A single leucine lies on a strand near the N-terminus of the target, bis(5'-adenosyl)-triphosphatase, with side chains from two helices of a 90-residue minibinder gathered around it.

Target sequence: MSFRFGQHLIKPSVVFLKTELSFALVNRKPVVPGHVLVCPLRPVERFRDLHPDEVADLFQVTQRVGTVVEKHFQGTSITFSMQDGPEAGQTVKHVHVHVLPRKAGDFPRNDNIYDELQKHDREEEDSPAFWRSEKEMAAEAEALRVYFQA

Starting binder: GPPEELYEFAEYLASTVEAMVELKAELVAEGETSFPELDALANDIVELRLRMEREGDRDGVLPELEERLDRIIDAYMAVLHRHDPEDRWQ

The predicted pose of the binder on its target:
Amino acid sequence: MSFRFGQHLIKPSVVFLKTELSFALVNRKPVVPGHVLVCPLRPVERFRDLHPDEVADLFQVTQRVGTVVEKHFQGTSITFSMQDGPEAGQTVKHVHVHVLPRKAGDFPRNDNIYDELQKHDREEEDSPAFWRSEKEMAAEAEALRVYFQA
Amino acid sequence: GPPEELYEFAEYLASTVEAMVELKAELVAEGETSFPELDALANDIVELRLRMEREGDRDGVLPELEERLDRIIDAYMAVLHRHDPEDRWQ
Repeated sequence: MSFRFGQHLIKPSVVFLKTELSFALVNRKPVVPGHVLVCPLRPVERFRDLHPDEVADLFQVTQRVGTVVEKHFQGTSITFSMQDGPEAGQTVKHVHVHVLPRKAGDFPRNDNIYDELQKHDREEEDSPAFWRSEKEMAAEAEALRVYFQA
Repeated sequence: GPPEELYEFAEYLASTVEAMVELKAELVAEGETSFPELDALANDIVELRLRMEREGDRDGVLPELEERLDRIIDAYMAVLHRHDPEDRWQ
């Protein structure tokens, strides 16, 4: 199965969980350690256009992923964020849930995370020079896969 | 096994073509008339498909084709980034 994230082609090496309707991948520009994404397999732009079984699977996977990244990255809370539509900050036209493990003191204010999700698009060039290497991303995905093995 | 791996590789080729066709359609709608980078990548994919169909089950061939497809994907992503810098993976 190939993985689409909007127009992006996602290599299997950075995907750490796949169900029949959803997948989870590590991020190339994480805002905090453990910032990962959960997406439906079907490249649907808007949340309201997901089928009921897609909604259910997406949030079941999101819950499982949140539990794992909180443990793995030694967080004590989780921020979940979905930016649905351009005014909400959606830049990739594909439903996705940001999963961000949180720790006490990670930001001066707890809601700074939302500004950070918006801010990196505006203040730095989005180019390969600022991305994590594929090797780093693949290593993180491999480490996370261990938690989902039966 | 090897048949399952060949099937997955064929799906990758198809997904790559679909993405390139979609990007090309967007560029046409914006008034572009020449797509030398995308056309070169499409030719590379045709060659990979022909090799997969002819030799895909021979030892060492599929890993080579996968590595070549990885490079094609990287080139496609560079084209996508230059033409739509706001469509960022976040």

That leucine is the target's Leu9. Binder helices 1 and 3 cover it and its neighbours, while the binder's C-terminal tail sets Trp89 among target residues including Phe5, Ile10 and Leu25. Each round makes swaps in the incumbent, the best design so far. All structures and binding effects here are computed, and would take experiments to confirm.

## Round 1: position 90

Q90G leaves predicted binding about the same. The binder's last residue, Gln90, rests against target His120 and hydrogen-bonds to Asp121, whereas glycine only grazes the area. Those side-chain contacts appear dispensable, and the starting design remains the incumbent.

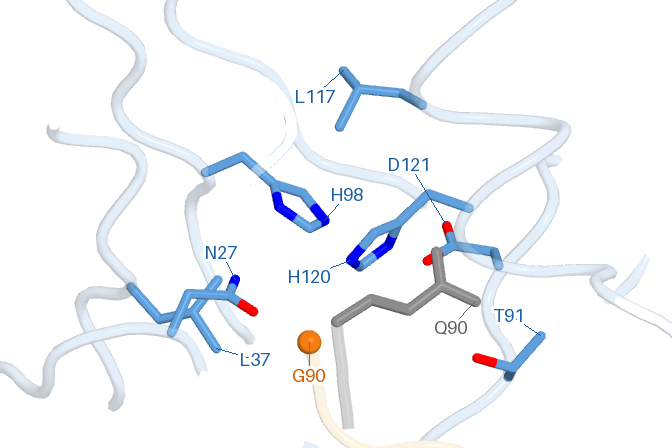
Q90G near target His120 and Asp121, with the old side chain gray, the new one orange and target residues blue. Dashes in these pictures mark polar contacts in a single prediction; some don't hold up in repeat predictions, and the text doesn't count them.

## Round 2: position 87

D87A is predicted to be harmless, without being helpful. Asp87, in the binder's tail, makes a backbone hydrogen bond to target His8, and alanine merely brushes that residue. The bond seems to count for little here, and the swap is dropped.

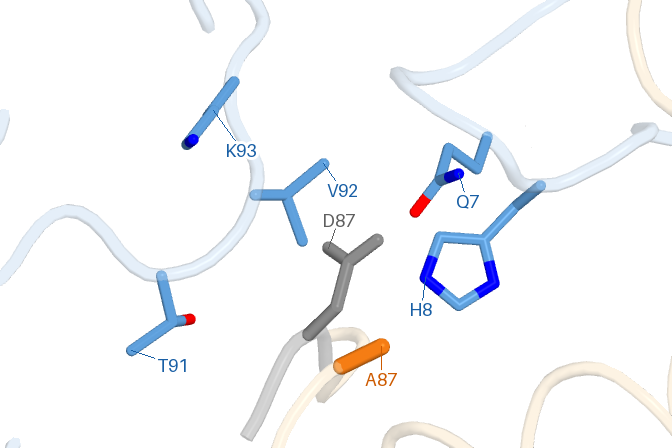
D87A beside target Gln7, His8 and Val92.

## Round 3: positions 70 and 74

D70E with D74T comes out behind in the prediction. On binder helix 3, Asp70 lies against target Lys11 and Asp74 forms a salt bridge with it. Threonine cannot supply that charge, a plausible cost, but the variant cannot be placed reliably and either swap could be responsible.

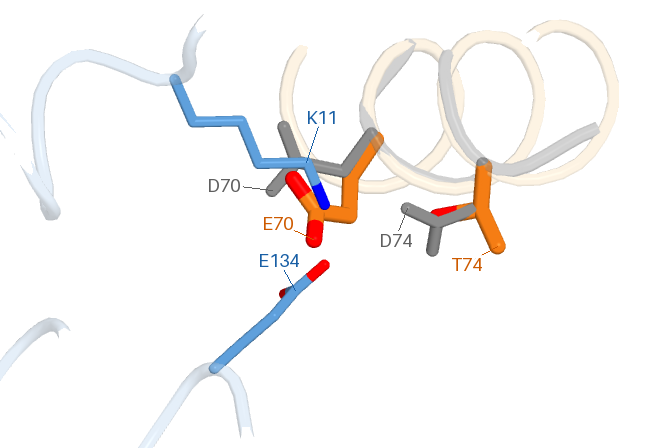
D70E and D74T, laid onto the earlier design's pose, with target Lys11 and Glu134.

## Round 4: position 12

Y12M is expected to hurt. Tyr12, on binder helix 1, sits against target Ser2 and Pro12, and aromatic rings are good partners for proline. Flexible methionine may be a poor substitute, though its position is too uncertain to read contacts from.

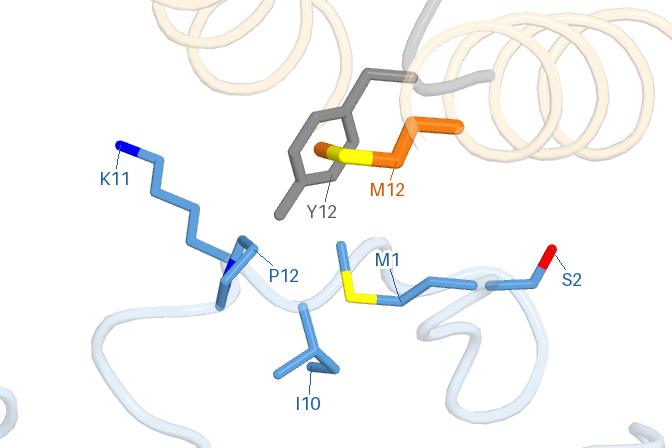
Y12M near target Ser2 and Pro12.

## Round 5: positions 74 and 86

D74Y and E86K together give a predicted loss. Tyrosine removes the binder's salt bridge to target Lys11, while Glu86 in the tail only skims target Thr91. Again no dependable binding geometry emerges. Losing Asp74 is the common thread with round 3, which suggests its charge is useful despite target Glu134 nearby.

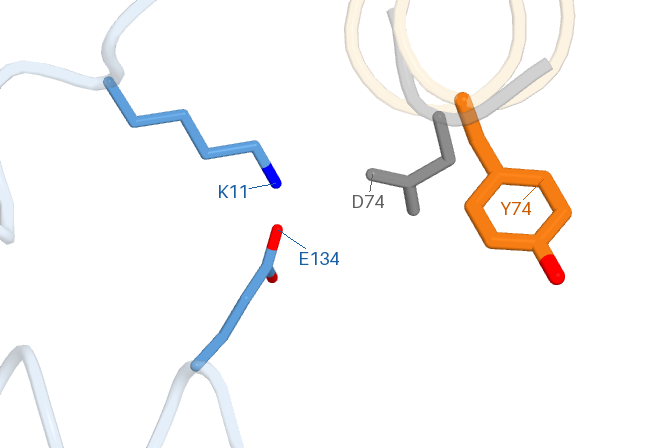
D74Y beside target Lys11 and Glu134.

## Round 6: positions 15 and 86

With S15I and E86R, the design is predicted to bind more tightly. On binder helix 1, Ser15's hydrogen bond to target Ser2 gives way to isoleucine leaning on Arg4, whose long aliphatic stem suits a nonpolar neighbour. Binder Arg86 is as loose against target Thr91 as the glutamate was, but Arg88 gains a hydrogen bond to the backbone of target His120. The credit cannot be divided, and both swaps enter the incumbent.

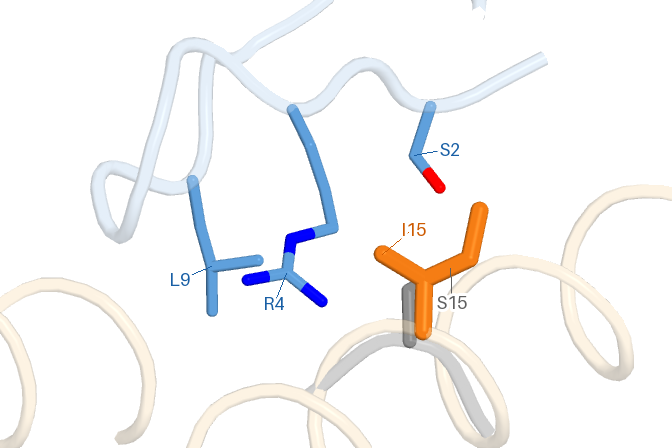
S15I among target Ser2, Arg4 and Leu9.

## Round 7: position 15

I15Q makes no real difference to the prediction. Glutamine trades the isoleucine's contact with target Arg4 for a hydrogen bond to Ser2. The position evidently accepts polar or nonpolar partners, so hydrophobicity here is an unlikely explanation for round 6. Ile15 stays.

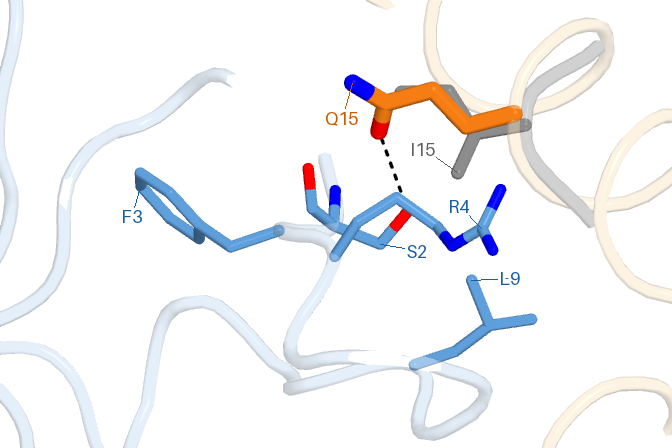
I15Q with target Ser2 and Arg4.

## Round 8: position 77

M77N comes out ahead in the prediction and is carried forward. Met77, on binder helix 3, leans on target His8, while asparagine hydrogen-bonds to the backbone of Leu9. A short amide is well suited to an available backbone group on a strand, and that probably outweighs the lost packing, including binder Trp89's contact with target Val14.

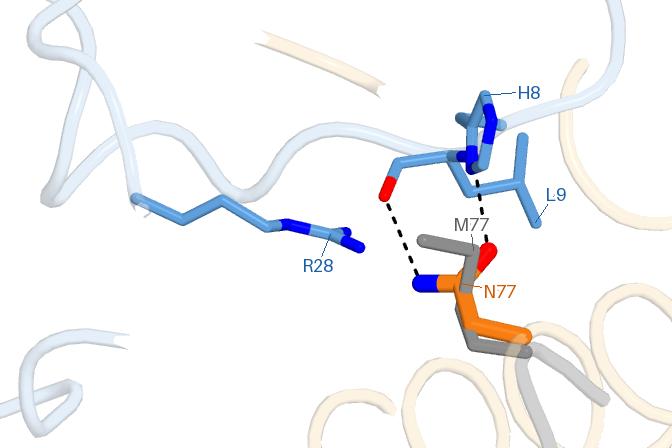
M77N beside target His8 and Leu9.

## Round 9: positions 12 and 19

The pair Y12E and A19E is predicted to be harmful. Binder Glu12 contacts target Met1 and hydrogen-bonds to Ser2, but gives up the tyrosine's contacts with Phe3 and Pro12. Further along helix 1, Glu19 still touches target Leu9 and forms a salt bridge with Arg4, while binder Glu22 loses its own. A bridge is thus only exchanged, and losing the ring, as in round 4, may contribute to the setback.

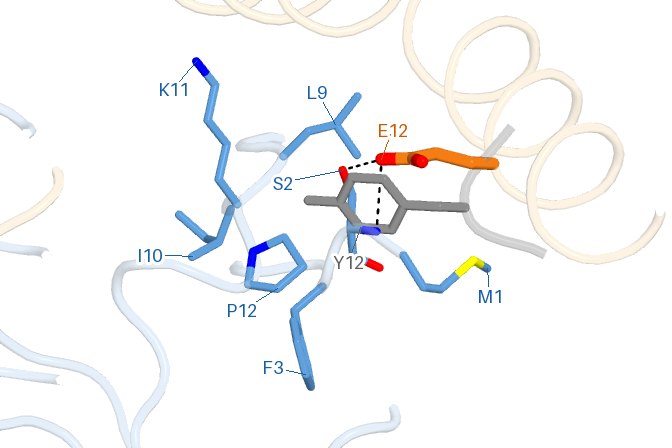
Y12E with target Met1, Ser2, Phe3 and Pro12.

## Round 10: positions 19 and 80

A19V with L80F brings a predicted gain, and both join the incumbent. Where binder Ala19 reaches only target Leu9, valine also meets Arg4 and Gln7, and its backbone hydrogen-bonds to Gln7. Phe80, on helix 3, covers target Gln7 and His8 as the leucine did. Binder Tyr76 gains a hydrogen bond to Gln7 as Glu26 loses one, and Asn77 closes onto Leu9. Larger nonpolar side chains may fill this region better, though neither swap is tested alone.

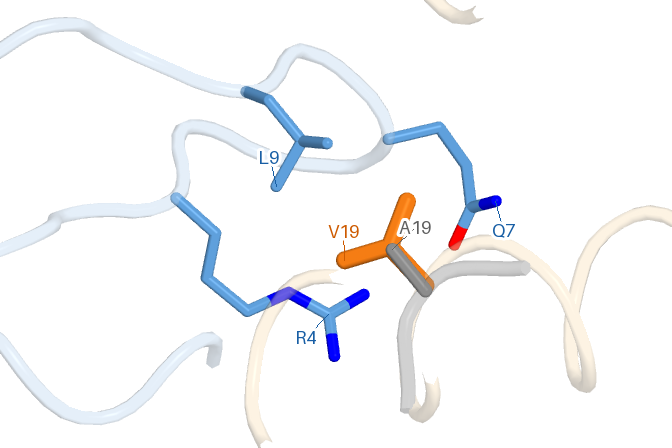
A19V against target Arg4, Gln7 and Leu9.

## Round 11: position 90

The prediction hardly moves with Q90M. In this incumbent, binder Gln90 hydrogen-bonds to target Asn27 and the Lys29 backbone, and touches His120. Methionine lies against the same residues without those bonds, so they seem to add little. The swap is not kept.

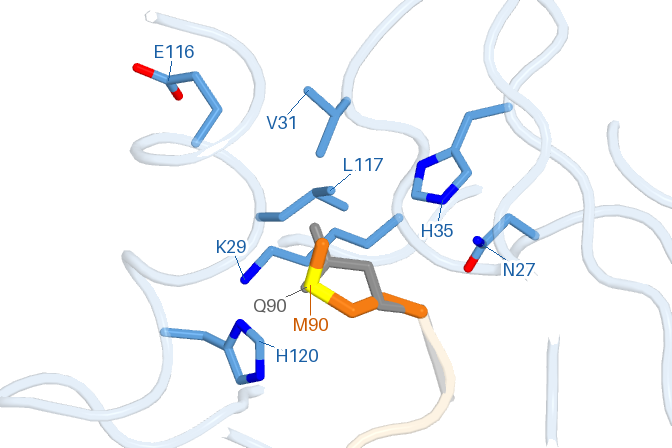
Q90M near target Asn27, Lys29 and His120.

## Round 12: position 90

Q90G, now in the newer background, is again predicted to be harmless. Glycine gives up the glutamine's bonds and makes only glancing contact with target Asn27, His35 and His120. Even the bulk of the binder's last side chain looks optional, but Gln90 remains.

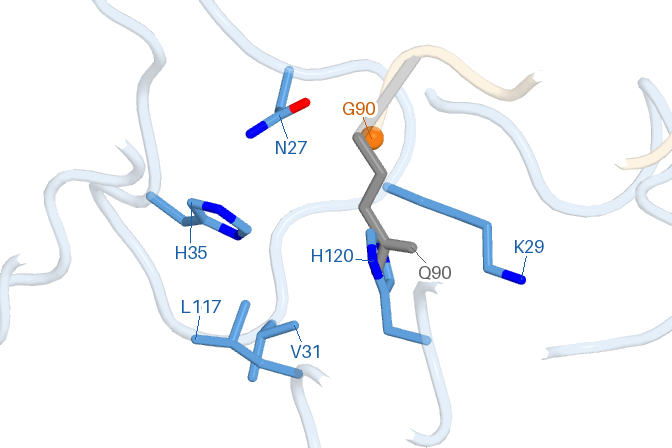
Q90G with target Asn27, Lys29, His35 and His120.

## Round 13: positions 16 and 19

T16F plus V19D is predicted to bind far more weakly. On binder helix 1, Phe16 touches target Leu9 as threonine did, while Asp19 stays against Arg4 and Leu9 but loses Gln7. Binder Tyr76 also loses a hydrogen bond to Gln7, and Glu18 its salt bridge to Arg4. A carboxylate beside a leucine is probably costly, which would fit round 9, though the bulky phenylalanine could share the blame.

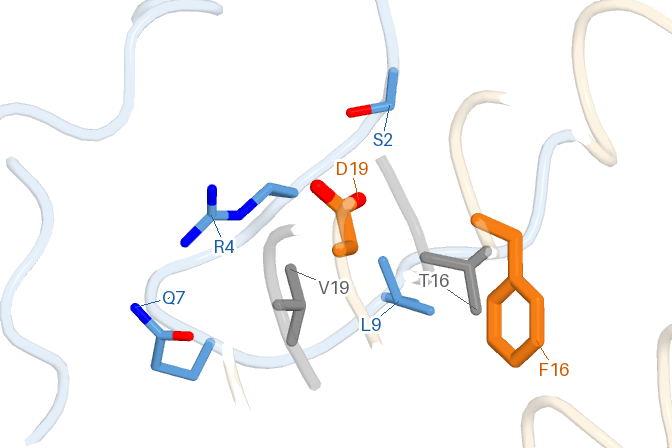
T16F and V19D around target Arg4, Gln7 and Leu9.

## Round 14: positions 11 and 88

A large predicted loss follows E11I with R88V. Binder Glu11 hardly reaches target Ser2, and isoleucine finds no lasting partner. In the tail, Arg88 forms a salt bridge with target Asp121 and hydrogen-bonds to the backbones of His120 and Glu124. Valine gains a backbone bond to target Thr91 but sits uncharged among Asp121, Glu123 and Asp126. That mismatch is the likelier cause, although helix 1 also loses contacts with target Arg4, Gln7 and Leu9.

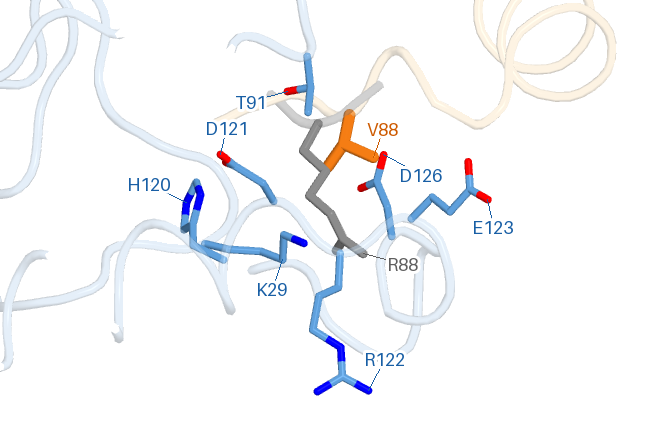
R88V near target Thr91, His120, Asp121, Glu123 and Asp126.

## Round 15: position 86

R86E, a return to the starting residue, is neutral in the prediction. Binder Arg86 now hydrogen-bonds to the backbone of target Asp121, while glutamate just skirts Thr91. Charge here seems unimportant in this background, leaving the gain in round 6 without a clear single cause. Arg86 is retained.

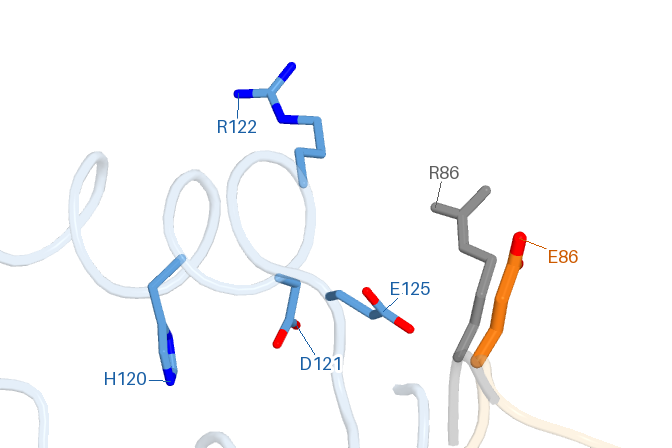
R86E near target His120, Asp121 and Glu125.

## Round 16: position 90

Q90N is expected neither to help nor to hurt. The shorter amide keeps contact with target His120 but drops the bonds to Asn27 and Lys29. As with glycine and methionine, the binder's terminus appears tolerant, and the incumbent stands.

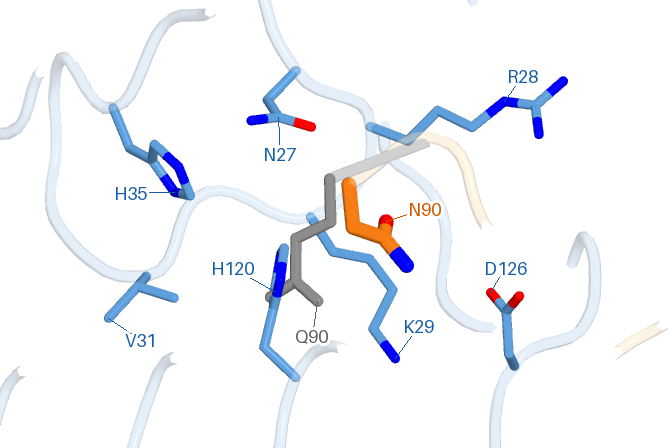
Q90N beside target Asn27, Lys29 and His120.

## Round 17: positions 23 and 87

L23S with D87F falls behind in the prediction. Leu23, on binder helix 1, scarcely meets target Gln7, whereas serine hydrogen-bonds to it. Phe87 also presses on Gln7, keeping the backbone bond to target His8 but losing the aspartate's side-chain bond there and its contact with Val92. Binder Tyr76 loses a bond to Gln7, so either newcomer may be disturbing the arrangement around that glutamine.

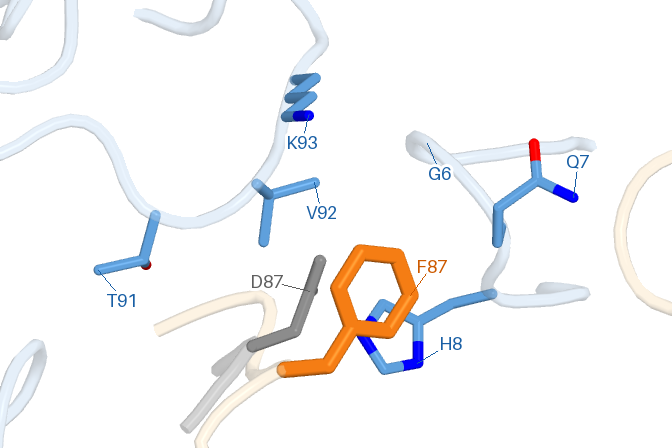
D87F with target Gln7, His8 and Val92.

## Round 18: position 87

D87A, unlike in round 2, is predicted to be helpful, and it enters the incumbent. Alanine keeps the backbone hydrogen bond to target His8 while shedding the aspartate's other contacts with His8 and Val92. Binder Arg86 and Arg88 both gain backbone bonds to target Thr91. The small side chain may let the tail settle closer, an opportunity that seems to depend on the swaps made in between.

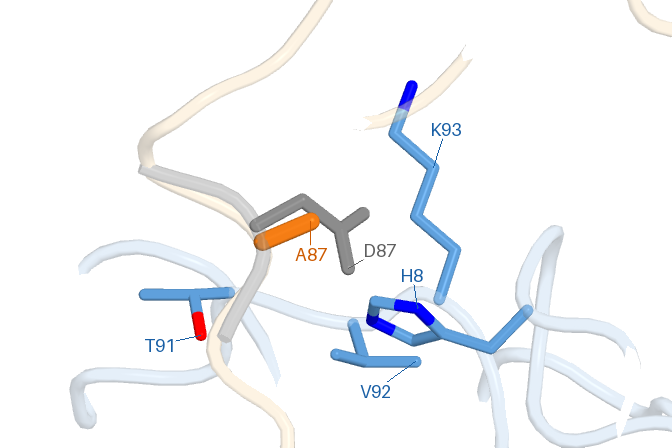
D87A beside target His8, Thr91 and Val92.

## Round 19: position 23

L23V comes out far behind in the prediction and is discarded. Valine makes firmer contact with target Gln7 than leucine does, and binder Glu22 and Glu26 gain hydrogen bonds to it. However, binder Val19 and Tyr76 each lose a bond to Gln7, and Asn77 no longer presses on target Leu9. As in round 17, a new contact with Gln7 seems to displace more useful ones. Valine's poorer fit to a helix could also matter.

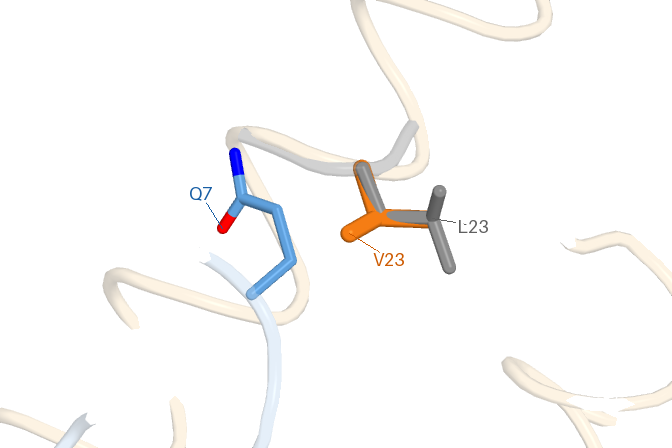
L23V beside target Gln7.

## What the target wants

The best design is the incumbent from round 18, carrying S15I, A19V, M77N, L80F, E86R and D87A. It is predicted to bind far more tightly than the start, with a confidently modelled interface.

Final binder: GPPEELYEFAEYLAITVEVMVELKAELVAEGETSFPELDALANDIVELRLRMEREGDRDGVLPELEERLDRIIDAYNAVFHRHDPRARWQ

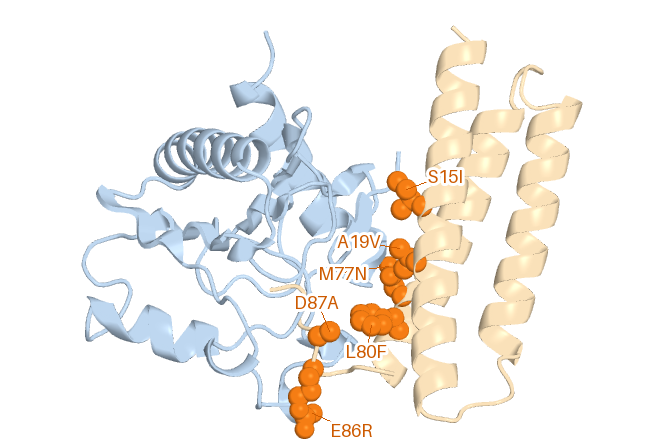
The final complex, with the target pale blue, the binder pale orange and side chains that differ from the start as orange spheres.

The predictions favor a close, uncharged fit around target Gln7, His8 and Leu9. On the binder, that means a small amide at 77 to reach the Leu9 backbone, valine at 19 paired with phenylalanine at 80, and Tyr76 bonded to Gln7. They also favor keeping an aromatic ring at 12 against target Pro12, and leucine at 23 despite its slight contact. Around the edges, binder Glu18 and Glu22 pair with target Arg4, and Asp74 with Lys11.

In the binder's tail, the predictions favor arginine at 88 near the target's acidic stretch and, in the final background, alanine at 87. Trp89 is extensively engaged, though no swap tests it. Positions 15, 86 and 90 tolerate the alternatives tried singly.

The changes to avoid are replacing Tyr12 or Leu23 and, on the weaker evidence of paired swaps, putting an acid at 19 or removing the charges at 74 and 88.